# Side-chain replacements in a minibinder against a DKNYY family protein

The target was a DKNYY family protein from Leeuwenhoekiella.

Target sequence: MPSRILFLFFVLFSITSNAQRVKYHFDIEGKEIKRKEFDKLWRNRDSAYSRWDYETKDSSRVARLIPQYQQGVVNRNDLKEYLEKVTNKKFADSTIFFISYTYVNDLCSRYSTNNYTKEVIDQWKNLTDARKASIEENYPDIVRLDFFEPGIKLQNTPSDGTEYYYSDKENLLREIIFRNPAFCGSRALIKPNGQTVVYNGESISTQVVQLIENKNWNLFFPEE

Starting binder sequence: MKKAKKTRYRLGDAILTVNRSIRTLTIRRPDGLVIKFPFASEEQLEAILKELSKKYPIEVIEEE

Modelled complex:
Amino acid sequence: MPSRILFLFFVLFSITSNAQRVKYHFDIEGKEIKRKEFDKLWRNRDSAYSRWDYETKDSSRVARLIPQYQQGVVNRNDLKEYLEKVTNKKFADSTIFFISYTYVNDLCSRYSTNNYTKEVIDQWKNLTDARKASIEENYPDIVRLDFFEPGIKLQNTPSDGTEYYYSDKENLLREIIFRNPAFCGSRALIKPNGQTVVYNGESISTQVVQLIENKNWNLFFPEE
Amino acid sequence: MKKAKKTRYRLGDAILTVNRSIRTLTIRRPDGLVIKFPFASEEQLEAILKELSKKYPIEVIEEE
Repeated sequence: MPSRILFLFFVLFSITSNAQRVKYHFDIEGKEIKRKEFDKLWRNRDSAYSRWDYETKDSSRVARLIPQYQQGVVNRNDLKEYLEKVTNKKFADSTIFFISYTYVNDLCSRYSTNNYTKEVIDQWKNLTDARKASIEENYPDIVRLDFFEPGIKLQNTPSDGTEYYYSDKENLLREIIFRNPAFCGSRALIKPNGQTVVYNGESISTQVVQLIENKNWNLFFPEE
Repeated sequence: MKKAKKTRYRLGDAILTVNRSIRTLTIRRPDGLVIKFPFASEEQLEAILKELSKKYPIEVIEEE
């Protein structure tokens, strides 16, 4: 075979045998749906969906539709106690938590990793330091924290008083708040009364934080 | 009964769009903030609209 034909055949074979090829598709309720229906919902930019892909034990790829927004109520005291334990910081009863969450095996980009070396952390902090400062200046009751699912190696110094990157060592945030993994992570706002709004997927954090304003918050928690 | 493919509502100062083909309810605020909710059925959609109406007046603007 000519080298060009062999190259094209190899490239086509690699594409068709790529572990990224999705075998099963699920809706937000966990019901299997056909690929065509999945694509209709996922590819429409007006849709309410984010996405999470994962691999089963038999190496089959699965894609799930994930709701972009979730709301709920957490036990504020249990959450605050856990956060103070993990961060070794004290927070006021009036503190609003704004938590970014990064999942194991995220496929957000080619730079996604389960190993956050000191260099990688410093590179991300070149962006997130300014965003944290801006958010906390504009919303003095908000504290921004960045948490990482267990299984992500986080090579930083948690005892540093300026640190805001932490491991979710007990998996608590993953279980009570960040229950739906999504590409590019999730973000949550948690009020002192335990009311919580979660955004799943790629976002601009300064736009998500605007949800804390009553005119927006009331869309998630209308007076009952 | 057959429902419109899209229905637009005024929700206070925001615009609420129901797009049935993708089972998505979208709220767009004047400042550009966009909030999107999925719905599984017409019954669930009606419940969502009822909850929102407790806080904001809802008026139909346009149907497709």

All structures and binding outcomes described here were computed predictions, not measurements.

## 1. F37Q

Binder Phe37, on strand 4, rested against target Phe220. For the F37Q variant, predicted affinity declined sharply, and the starting design remained the incumbent. The binder could no longer be placed reliably on the target, perhaps because a polar amide suited this aromatic neighbor poorly.

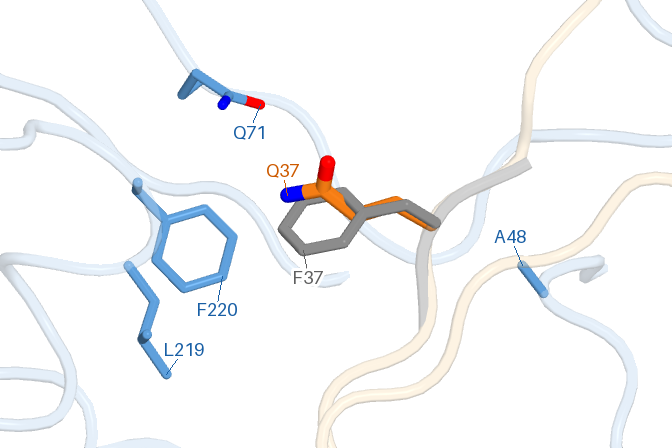
F37Q is shown with the old side chain gray, the new one orange, and target Ala48, Gln71, Leu219 and Phe220 blue. Here and below, any dashes link polar atoms that lie close in one sampled model; the description keeps to bonds found in a majority of the models.

## 2. R23W/R29Q/P38M

On binder strand 3, Arg23 formed a salt bridge with target Glu37, while Arg29 touched target Lys215 and hydrogen-bonded to Asn216. Binder Pro38, on strand 4, met target Ile28, Ala48 and Tyr49. Relative to the incumbent, the variant reduced predicted binding and was dropped.

Trp23 found no lasting partner, Gln29 kept the arginine's partners, and Met38 retained only Tyr49. The lost salt bridge and thinner packing may both have mattered, but their effects could not be separated.

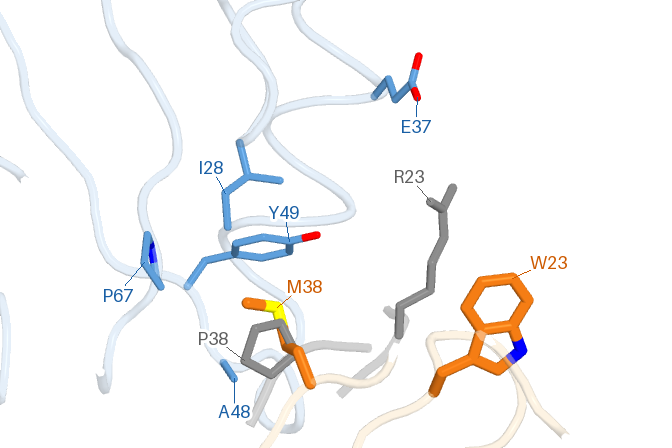
P38M and R23W are shown with target Ile28, Glu37, Ala48 and Tyr49.

## 3. R23F

This replacement changed only binder Arg23, the partner of target Glu37. With R23F in the binder, predicted binding went down steeply, so arginine stayed. No dependable bound arrangement emerged. Together with the tryptophan variant, this suggested that an aromatic ring could not stand in for the positive charge.

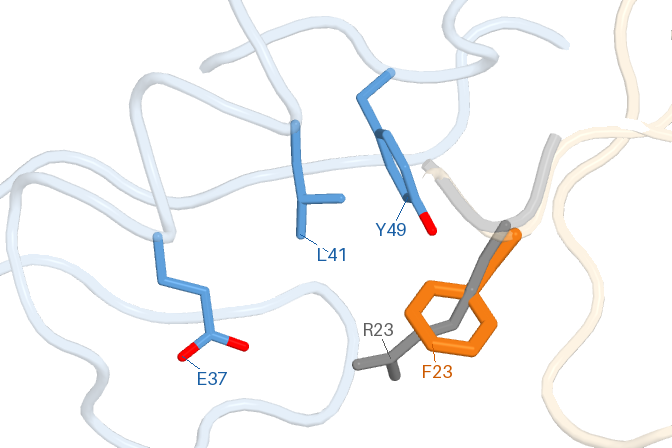
R23F is shown with target Glu37, Leu41 and Tyr49.

## 4. R29L

Binder Arg29 hydrogen-bonded to target Asn216 and lay against the similarly charged Lys215. Set against the incumbent, R29L was a weaker predicted binder and was not kept.

Leu29 touched target Leu219 instead, and the backbone hydrogen bond from binder Val34 to target Tyr69 disappeared. The lost hydrogen bonds probably outweighed any relief of charge repulsion.

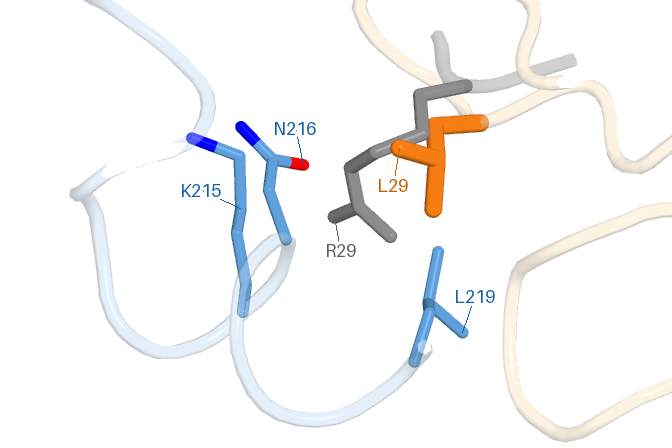
R29L is shown with target Lys215, Asn216 and Leu219.

## 5. P38H

Binder Pro38 sat among target Ile28, Ala48 and Tyr49. Judging by the prediction, the P38H variant probably bound far less strongly, and the incumbent stood. Its placement was too uncertain for contacts to explain the loss. In this sequence background, the larger, more polar ring may have been hard to accommodate.

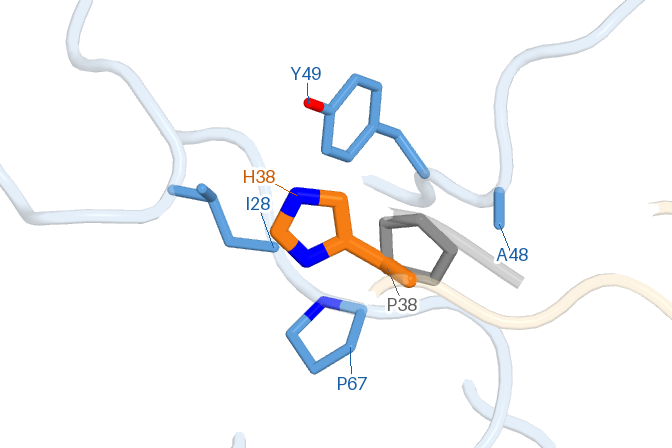
P38H is shown with target Ile28, Ala48, Tyr49 and Pro67.

## 6. I22V

From a binder loop, Ile22 touched target Leu41, Asn44, Asp46 and Ser47 and made a backbone hydrogen bond to Tyr49. For the I22V variant, computed affinity declined, so isoleucine stayed.

Val22 lost the Asp46 contact and the Tyr49 bond. Being one carbon smaller, it may have seated the loop less snugly.

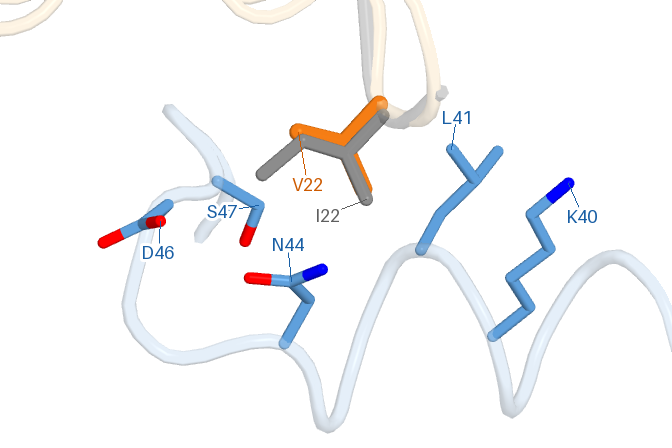
I22V is shown with target Leu41, Asn44, Asp46 and Ser47.

## 7. L33N

Binder Leu33, on strand 4, lay against target Leu211 and Asn216. The modelled effect of L33N was to reduce binding relative to the incumbent, which was retained. Asn33 kept Asn216 but lost Leu211, suggesting that nonpolar contact with this target helix was useful.

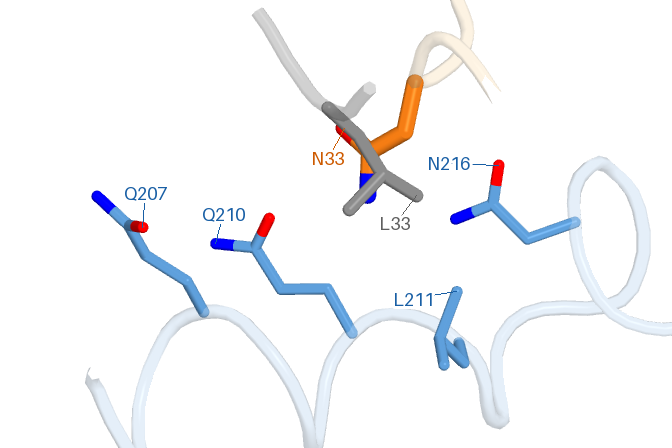
L33N is shown with target Gln207, Gln210, Leu211 and Asn216.

## 8. F37D

Aspartate replaced binder Phe37, the neighbor of target Phe220. With this replacement, predicted binding went down greatly, and the variant was discarded. As with glutamine, no trustworthy complex was obtained. Burying a short, charged side chain beside an aromatic ring was probably costly.

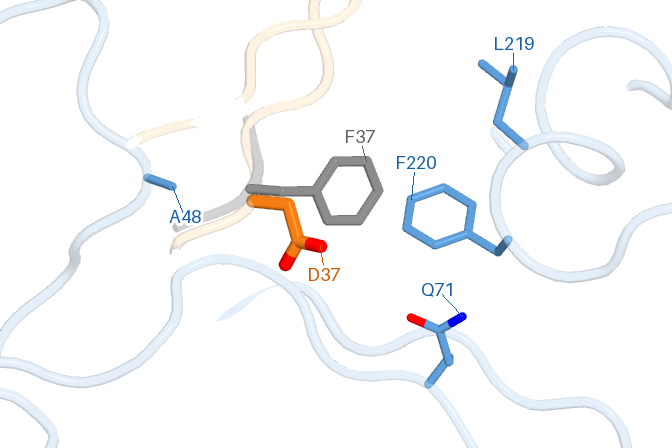
F37D is shown with target Ala48, Gln71, Leu219 and Phe220.

## 9. P38L

Leucine replaced binder Pro38, which contacted target Ile28, Ala48 and Tyr49. Compared with the incumbent, P38L was a weaker binder in the prediction and was set aside.

Like methionine, Leu38 reached only Tyr49. Binder Ile22 also lost target Leu41 and Ser47, and binder Arg23 lost target Glu37, so the bulkier residue may have shifted this side of the interface.

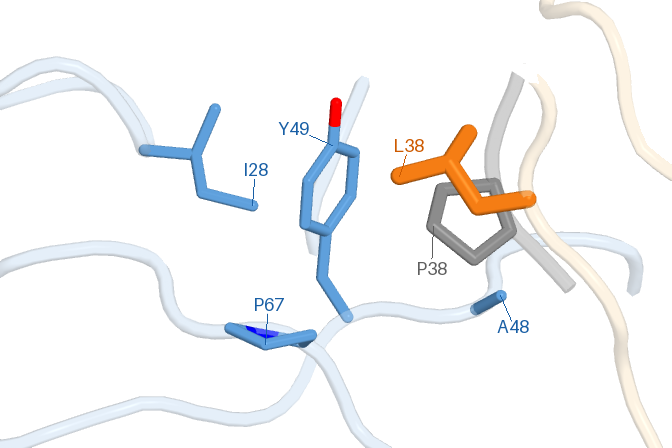
P38L is shown with target Ile28, Ala48, Tyr49 and Pro67.

## 10. Y56F

Tyr56, in a binder loop, touched target Leu219 and hydrogen-bonded to the backbone of Lys215. The Y56F variant was predicted to bind more strongly and became the incumbent.

Phe56 gave up the hydrogen bond but lay against both Asn218 and Leu219, and binder Pro38 gained target Pro67. Without its hydroxyl, the ring may have been freer to settle onto the target helix.

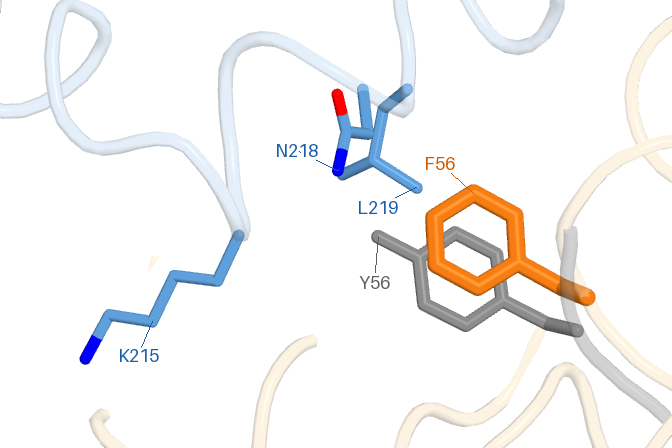
Y56F is shown with target Lys215, Asn218 and Leu219.

## 11. F37L

In the Y56F incumbent, binder Phe37 still touched target Phe220. For the F37L variant, predicted affinity held roughly steady, and the replacement was not adopted.

Leu37 contacted target Tyr69 instead, while binder Val34 lost its backbone bond to that residue. Gains and losses apparently balanced, suggesting that the position did not require an aromatic ring.

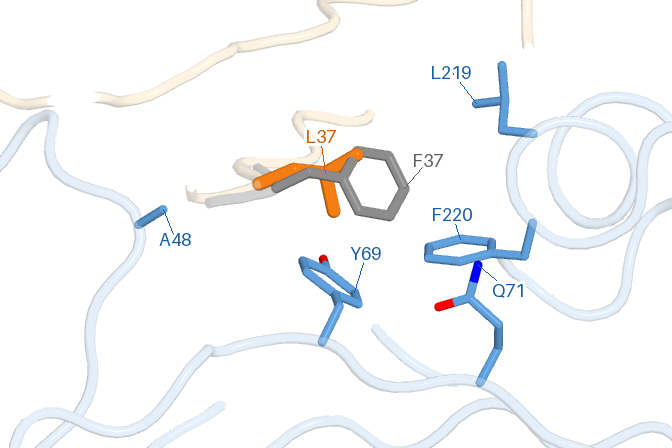
F37L is shown with target Tyr69, Gln71, Leu219 and Phe220.

## 12. K6R/P38H/I48Q

Binder Lys6, on strand 1, and Ile48, on helix 1, had no persistent target contacts, while Pro38 touched target Ile28, Ala48, Tyr49 and Pro67. Relative to the incumbent, this variant improved predicted binding, and all three replacements were carried forward with Y56F.

Arg6 formed a salt bridge with target Asp46, though it also lay against the positive Arg45. His38 touched target Ile28 and Tyr49, and Gln48 hydrogen-bonded to the backbone of target Leu219. Binder Asn19 gained a hydrogen bond to Asp46, and binder Arg23 switched from target Glu37 to Glu29. Since P38H alone had fared badly, the new polar contacts or the presence of Phe56 may have made histidine acceptable. No single replacement could be credited.

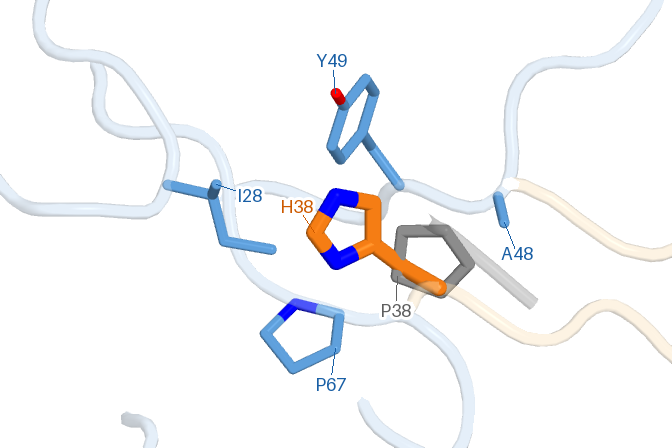
P38H is shown with target Ile28, Ala48, Tyr49 and Pro67.

## 13. F37L

Binder Phe37 now touched target Gln71 as well as Phe220. When F37L was made in this binder, predicted binding went up, and the variant became the incumbent.

This time Leu37 reached both Tyr69 and Phe220 of the target, and the backbone bond of binder Val34 survived. Binder Arg29 also gained target Leu219. The preceding replacements had plausibly altered the fit enough to favor the smaller nonpolar side chain.

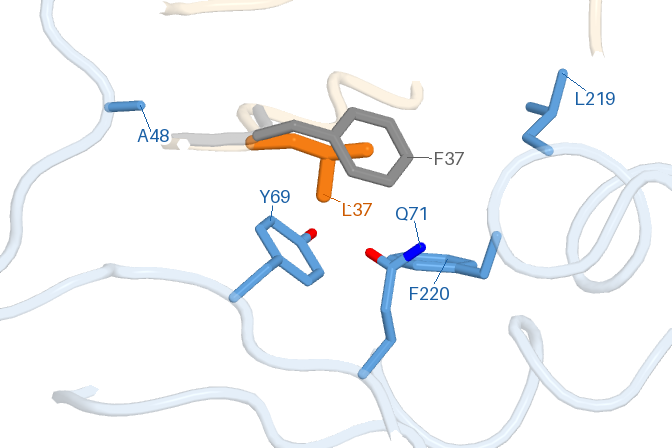
F37L is shown with target Tyr69, Gln71, Leu219 and Phe220.

## 14. H38F/Q48I/E51Y

Binder His38 touched target Ile28 and Tyr49. On the binder helix, Gln48 hydrogen-bonded to target Gln71 and the backbones of Leu219 and Phe220, while Glu51 touched target Pro222. Set against the incumbent, the variant was a weaker predicted binder and was dropped.

Phe38 kept only Ile28, and Ile48 touched Leu219 without hydrogen bonding. Tyr51 added target Asn218 and a bond to the Glu223 backbone. Salt bridges from binder Arg23 to target Glu29 and binder Asp31 to target Lys215 disappeared. The polar losses probably outweighed the gains, although no replacement was isolated.

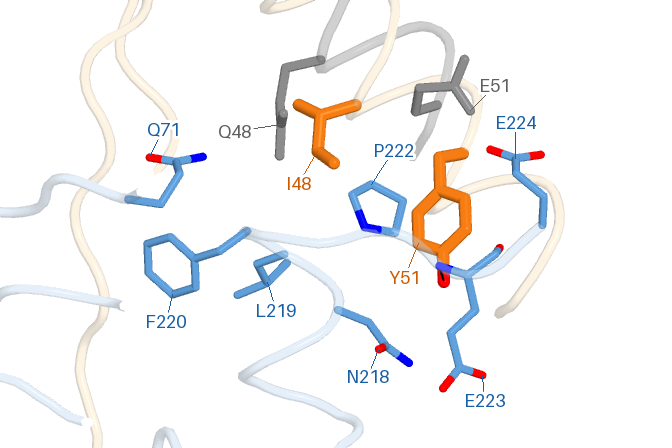
Q48I and E51Y are shown with target Gln71, Asn218, Leu219, Phe220, Pro222 and Glu223.

## 15. K36Q/L37R/K54L

On binder strand 4, Lys36 touched target Ala48, and Leu37 touched target Tyr69 and Phe220. Lys54, on the binder helix, had no regular target partner. The variant was expected to bind less strongly, leaving the incumbent in place.

Gln36 added a hydrogen bond to the backbone of target Ser47, and Leu54 remained unengaged. Arg37 kept Phe220 and bonded to target Gln71 and the Leu219 backbone, but both it and binder Val34 lost Tyr69. Placing a charge at position 37 was a plausible cause, though the other replacements may have contributed.

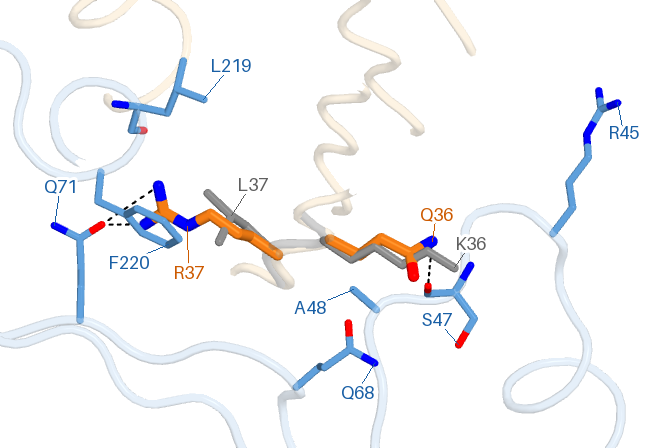
L37R and K36Q are shown with target Ser47, Ala48, Gln71, Leu219 and Phe220.

## The resulting design and what the predictions favored

The best design carried K6R/F37L/P38H/I48Q/Y56F. It was predicted to bind far better than the starting design, with a confidently modelled interface.

Final binder sequence: MKKAKRTRYRLGDAILTVNRSIRTLTIRRPDGLVIKLHFASEEQLEAQLKELSKKFPIEVIEEE

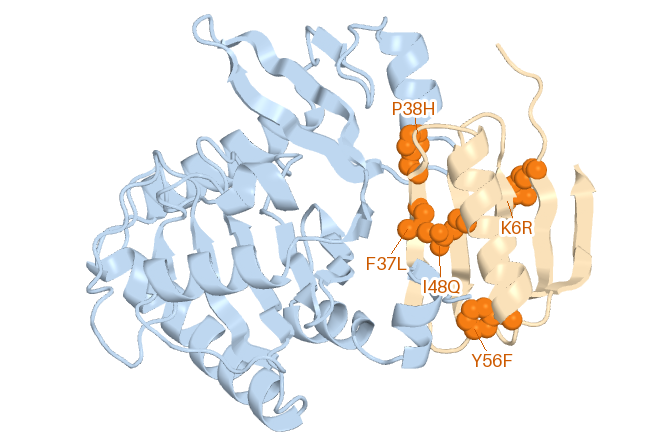
The final complex is shown with the target pale blue, the binder pale orange and the side chains that differ from the start as orange spheres.

The predictions favored a nonpolar binder face against target Tyr69, Leu211, Leu219 and Phe220. This meant leucine at binder positions 33 and 37 and phenylalanine at 56, supported by Ile27, Ile35 and Leu52, which were never varied. The backbone bond from binder Val34 to target Tyr69 appeared worth preserving, and isoleucine was preferred to valine at loop position 22.

Around that face, the predictions favored polar partners: binder Arg23 near a target glutamate, and a side chain at 29 able to hydrogen-bond to target Asn216. Binder Arg6 beside target Asp46, Gln48 along the target backbone at Leu219 and Phe220, and His38 against target Ile28 and Tyr49 were supported only as a set.

The replacements to avoid were polar or charged residues at binder position 37, aromatics at 23, leucine at 29, asparagine at 33, and a larger residue at 38 introduced alone. Preferences at 37 and 38 depended on the rest of the binder, making these positions worth retesting after other changes.